Our target was an HD-GYP domain-containing protein from Terrabacteria group bacterium ANGP1. The site was a mostly helical surface, with nonpolar side chains bordered by acidic ones and loops at the edges.

The target sequence was: MKAVRHHHERYDGMGYPDGLRGEQIPLGARILAVADTFDAMTSERPYRAAMSDEAACAEIERCKGTQFDPEVADAFLRTRKSVSVVA

We started from this helical, 93-residue minibinder: MKKKFSKKERERVERLIDKLEEEVKLLEKEDEELGPSERIASILIPLMKSVIRKLRKKLKADRLTKEQVERIERYIDFLKWIRKKLKEERKKR

Here is the predicted structure of the unmutated complex.
């Protein structure tokens, strides 16, 4: 199955075109769903300002397990943070 | 309102964008090893190349924000995870 065909499927099975659920959705489609959604939320549009990265990440977190594969969402939400040393 | 990046900060950001571009090139090469029906390149690779182009343009115009620099780091980490995950999926065949 192609990632292009299924990247609008939802992890909870409420998406399209085939209503695939969970791991029935090709891994590539599950990955694209997160990346494409984040880019859309953080890009300016004629009808709305871009969301902050923080707000966009909060939305992806909120939709974990429904719209998005939890593993893929968690991988995306992970940041490489240097532990700040407060001087 | 953010100040313009210093010369050192600009050089660091340029290196981060280069690293992101390298990750995209590696993913693109590895994606070719998948069958045509399993490729992710038709959407993800063009998306990331567009992102890189916009980031370079904004840096040249001195309009890149610190939030956007952190976004570069997030994309790098995510692409590395994707490449690792795809290698794992190939071992299952």

Every structure and binding outcome here came from computational prediction, not from measurement. Each step made one swap in the working design, the best version up to that point.

We began in the binder's third helix. Following F78→L, the complex showed severely impaired predicted binding. The phenylalanine had rested against target I31, V72, A75 and F76, and with leucine the binder could not be placed reliably. Leucine is also hydrophobic, but probably lacked the broad, flat surface to cover that patch.

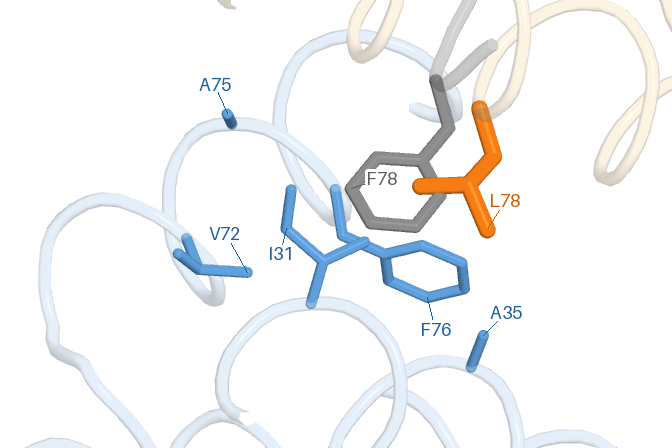
Binder F78→L beside target I31, A35, V72, A75 and F76, with the old side chain gray, the new one orange and target residues blue. Throughout, dashed lines are the polar contacts of just the one model drawn; only those that persist from model to model count as bonds in the text.

Grafting K85→E onto the working design, farther along that helix, greatly loosened its predicted grip. The lysine had lain against target L27 and formed a salt bridge with target E71. Glutamate left no trustworthy model of the complex, plausibly because an attraction had become a repulsion between acids.

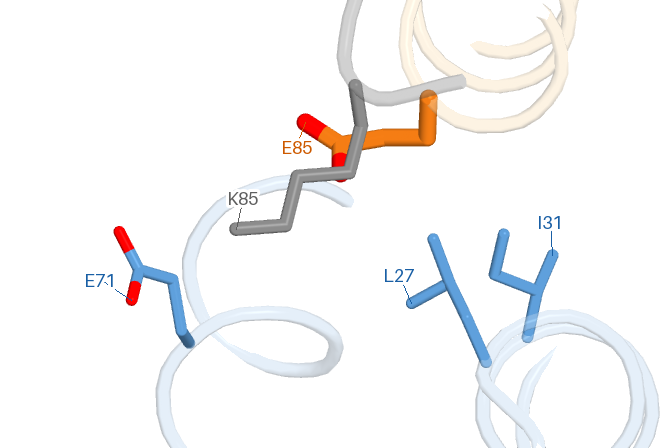
Binder K85→E with target L27, I31 and E71.

After E67→Y, near the start of the same helix, the binder was predicted to hold on far more loosely. The glutamate had touched target S52 and D53 and hydrogen-bonded to the D53 backbone, despite their like charges. With tyrosine, no dependable arrangement emerged. A bulky ring may have fitted this polar edge poorly.

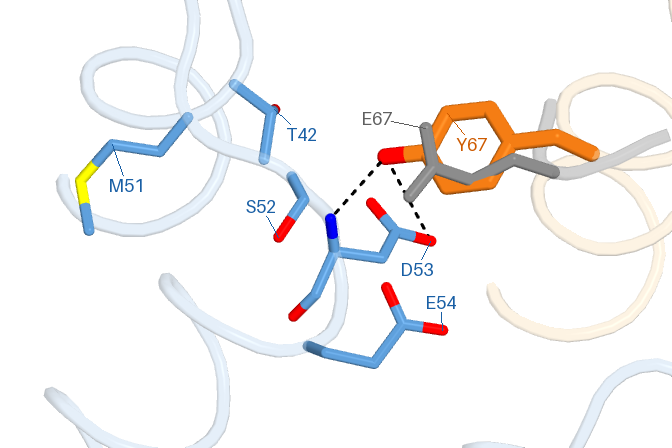
Binder E67→Y with target T42, M51, S52, D53 and E54.

According to the structural model, E67→L decreased binding. Leucine made no lasting contact with the target. Both replacements had removed the like-charge pairing with target D53, and neither helped, which suggested that glutamate's backbone hydrogen bond and fit outweighed that repulsion.

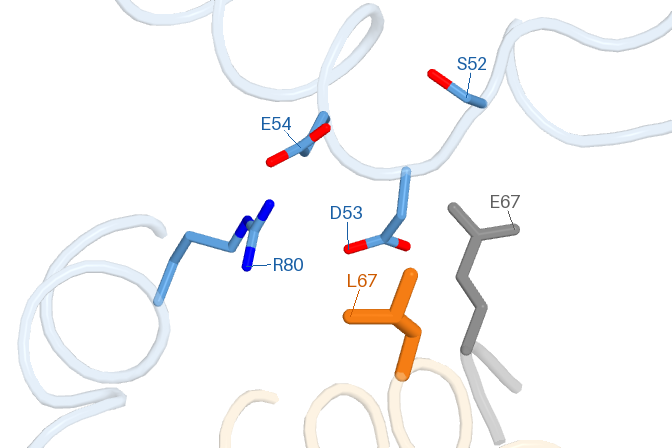
Binder E67→L with target S52, D53, E54 and R80.

Following E73→V, also in the third helix, the complex showed improved predicted binding. Neither side chain touched the target consistently, but contacts appeared elsewhere: binder F5 and E9 met target V86, and binder R12 met V85, in the target's C-terminal tail. The effect was presumably indirect, and the contacts did not reveal how it arose. V73 joined the working design.

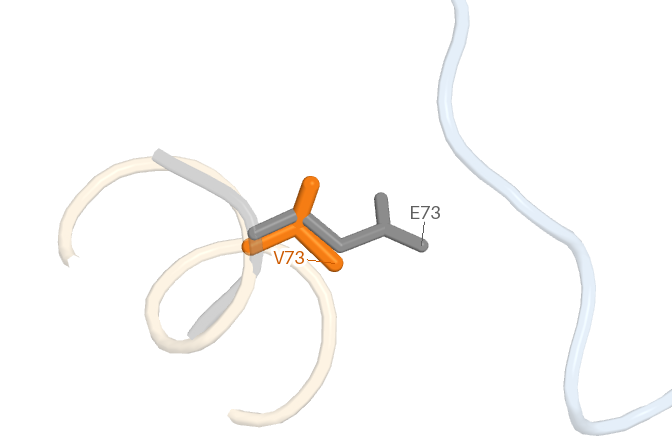
Binder E73→V, with no target residue near enough to draw.

Grafting L47→V onto this new working design weakened its modelled grip. From the second helix, the leucine had reached target A35 and D39, whereas valine made no steady contact. Being a carbon shorter, it probably could not span the gap, and its branching near the backbone also suits helices less well.

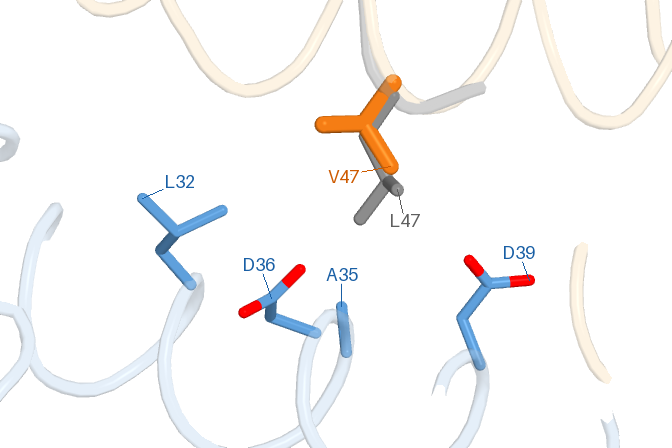
Binder L47→V with target L32, A35, D36 and D39.

After R74→Y, back in the third helix, the binder was expected to hold on less tightly. The arginine had leaned on target F76 and hydrogen-bonded to T79 and the backbone of F76 and L77. Tyrosine instead hydrogen-bonded to target R80 and touched R80 and V83, while the tail contacts of binder F5, E9 and R12 disappeared. Arginine's tip is well suited to backbone carbonyls, and the new partners apparently did not compensate.

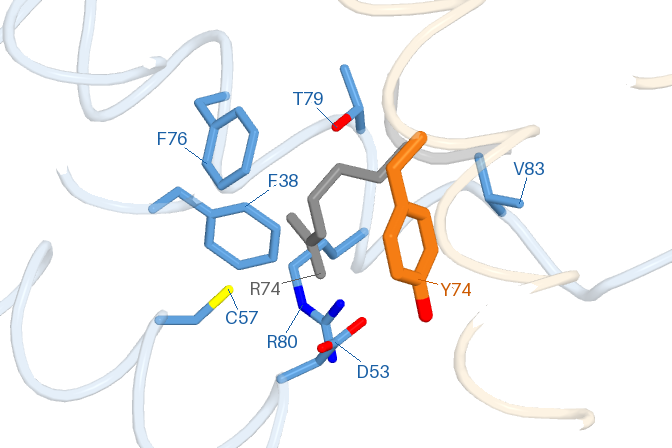
Binder R74→Y with target F38, D53, C57, F76, T79, R80 and V83.

In the structural model, R71→H, one turn earlier, reduced binding. The arginine had lain against target F38 and formed a salt bridge with D53. Histidine touched target F38, T42 and D53, but offered the acid only a hydrogen bond. Binder R74 took over the bridge, binder E70 came near the like-charged D53, and binder F5, R12 and L16 lost the tail. A short, mostly neutral ring seemed a poor substitute.

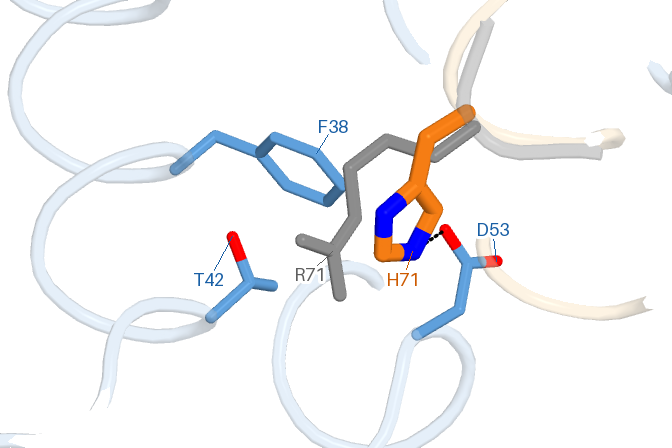
Binder R71→H with target F38, T42 and D53.

Following Y75→H, in the middle of that helix, predicted binding was badly impaired. The tyrosine had packed against target F38, and with histidine the model found no convincing placement for the binder. The smaller, more polar ring probably made a poorer partner for phenylalanine.

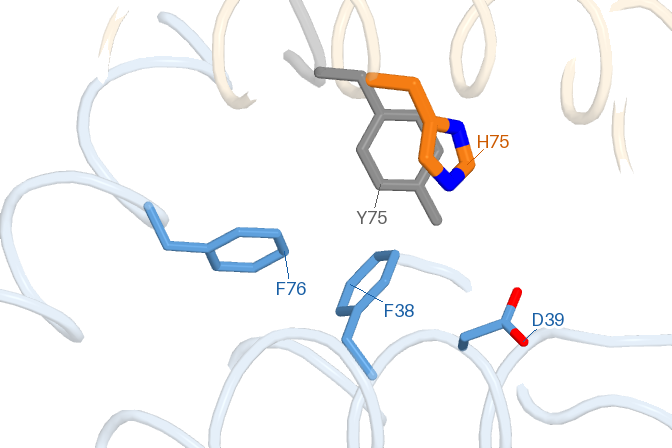
Binder Y75→H with target F38, D39 and F76.

Grafting I82→A onto the working design, two turns farther on, improved its predicted grip. Alanine still touched target I31, as isoleucine had. Elsewhere, binder I40 gained target A3, L44 gained L32, and Y75 gained F76, although binder E67 lost S52. Trimming the side chain may have let the surfaces settle together, and alanine also favors helices. We carried A82 forward with V73.

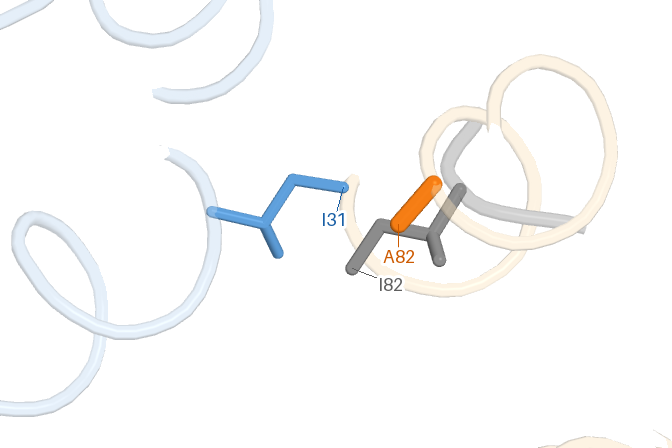
Binder I82→A with target I31.

After R71→K, the binder's computed hold was looser than the working design's. Lysine kept target F38 but hydrogen-bonded to T42 instead of bridging to D53, which again paired with binder R74, now also touching F38. Positive charge alone appeared insufficient; arginine's reach and forked tip probably mattered.

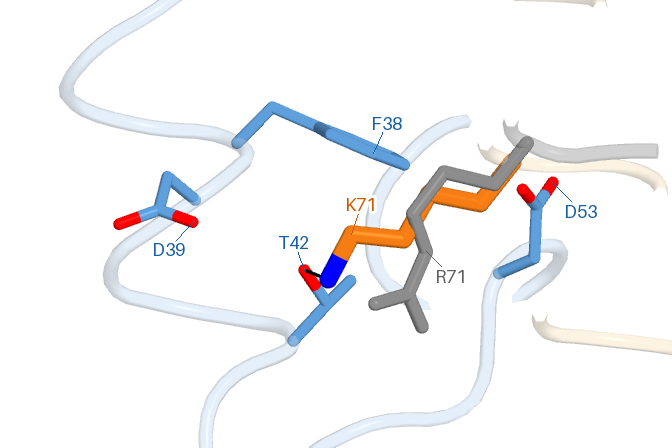
Binder R71→K with target F38, D39, T42 and D53.

According to the model, D77→E, in the third helix, lowered binding. The aspartate had formed a salt bridge with target R80, while the longer glutamate touched target S82 instead. Binder E70 and F78 picked up target V83 and V34 respectively, but binder R74 turned to D53, and both it and Y75 lost target F76. One extra carbon seemed enough to disturb this network.

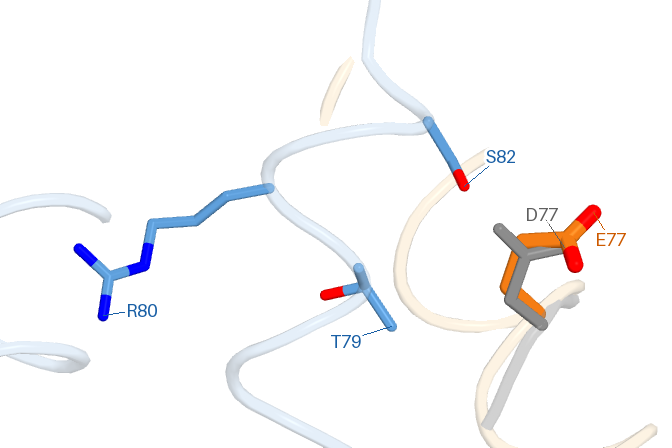
Binder D77→E with target T79, R80 and S82.

Following R74→Y, now tried with A82 present, the complex showed impaired predicted binding. Tyrosine touched target T79 and R80 and hydrogen-bonded to R80, giving up arginine's packing and backbone bond with F76. Binder Y75 also lost F76, and binder D77 lost its bridge to R80. Both attempts had sacrificed the backbone bond, making it a likely part of the explanation.

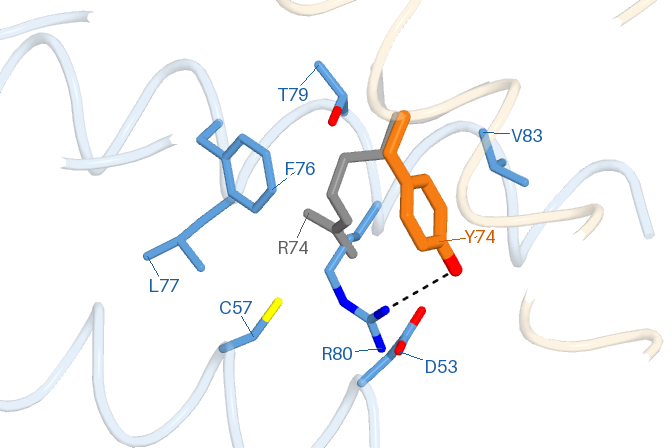
Binder R74→Y with target D53, C57, F76, L77, T79, R80 and V83.

Grafting E70→N onto the working design left its modelled grip essentially unchanged. At this third-helix position, glutamate had only grazed target S82, and asparagine only grazed V83. So marginal a contact apparently had little need of a charge, and we retained E70.

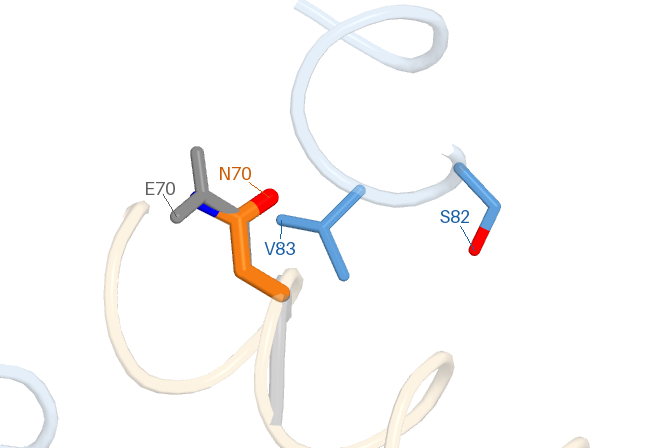
Binder E70→N with target S82 and V83.

After F78→M, the binder was predicted to hold on much more weakly. In place of the ring's packing against target I31, V72, A75 and F76, we got no reliable complex. Flexible methionine had fared like branched leucine, suggesting that this patch needed aromatic size and shape as well as hydrophobicity.

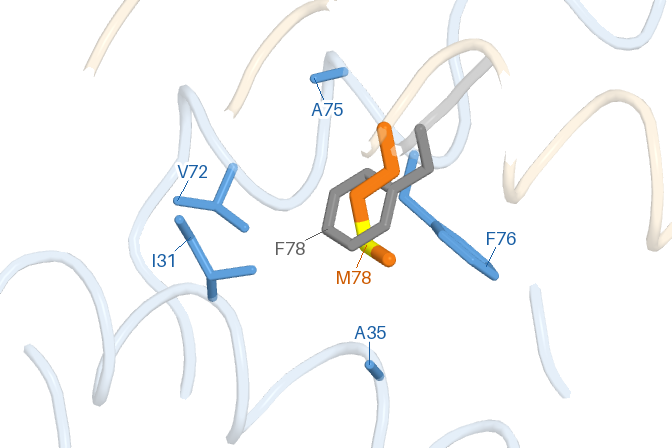
Binder F78→M with target I31, A35, V72, A75 and F76.

According to the structural model, D31→N, in the binder's first helix, left binding about the same. Neither residue engaged the target steadily, so the charge probably mattered little. Binder I40 lost target A3 without evident cost, and the swap was not kept.

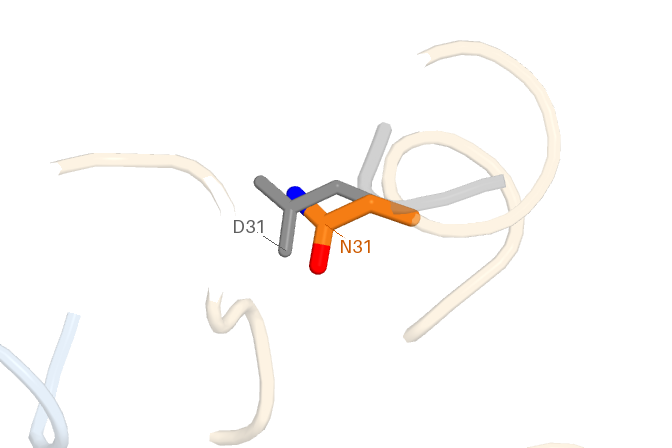
Binder D31→N, with no target residue within drawing range.

Following E9→K, earlier in that helix, predicted binding hardly moved. The glutamate had rested on target V86, while lysine merely brushed V86 and A87, and binder I40 again lost target A3. These nonpolar tail side chains presumably had little preference for either charge. E9 stayed.

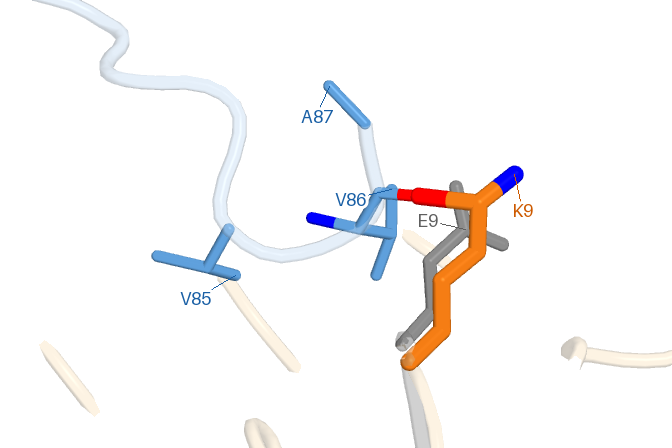
Binder E9→K with target V85, V86 and A87.

Grafting R71→Y onto the working design loosened its predicted grip. Tyrosine touched target F38, T42 and D53 but could not form arginine's salt bridge. Binder R74 shifted to D53 and F38, binder E67 regained target S52, and binder Y75 lost target F76. As with histidine and lysine, moving the bridge to R74 apparently did not make up the loss.

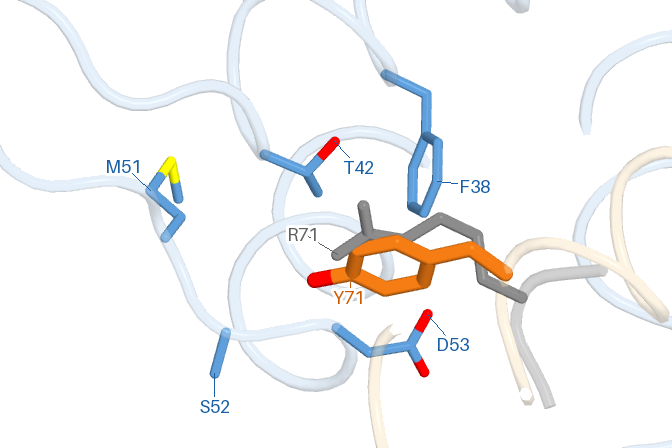
Binder R71→Y with target F38, T42, M51, S52 and D53.

The best design overall therefore carried E73→V and I82→A. It had a confidently modelled interface and was predicted to bind far better than the starting design.

Its sequence was: MKKKFSKKERERVERLIDKLEEEVKLLEKEDEELGPSERIASILIPLMKSVIRKLRKKLKADRLTKEQVERIVRYIDFLKWARKKLKEERKKR

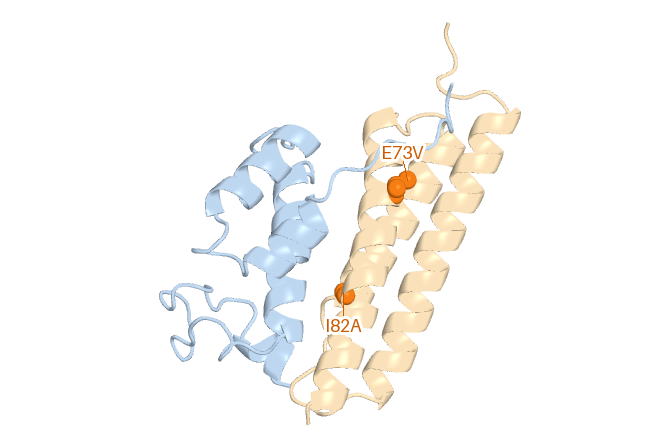
The whole final complex, with the target pale blue, the binder pale orange and the side chains changed from the start as orange spheres.

So what did this target want? The predictions favored a third helix with large aromatic side chains at its center: binder F78 on target I31, V72, A75 and F76, and binder Y75 on target F38 and F76. Nearby, they preferred a small alanine at binder 82, and in the second helix, leucine's reach at 47. Binder I40, I43 and W81 also contributed packing, but were never varied.

Around that core, they favored precisely matched polar partners: binder R71 with target D53, binder D77 with target R80, and binder K85 with target E71, plus binder E67 and R74 bonding to the target backbone at D53 and F76. Valine was preferred to glutamate at binder 73, apparently indirectly, while binder 9, 31 and 70 tolerated the swaps tried.

The changes to avoid, by these predictions, were shrinking the central rings, facing target E71 with an acid, trading backbone hydrogen bonds for bulk, and assuming that a side chain of the same charge would keep a salt bridge.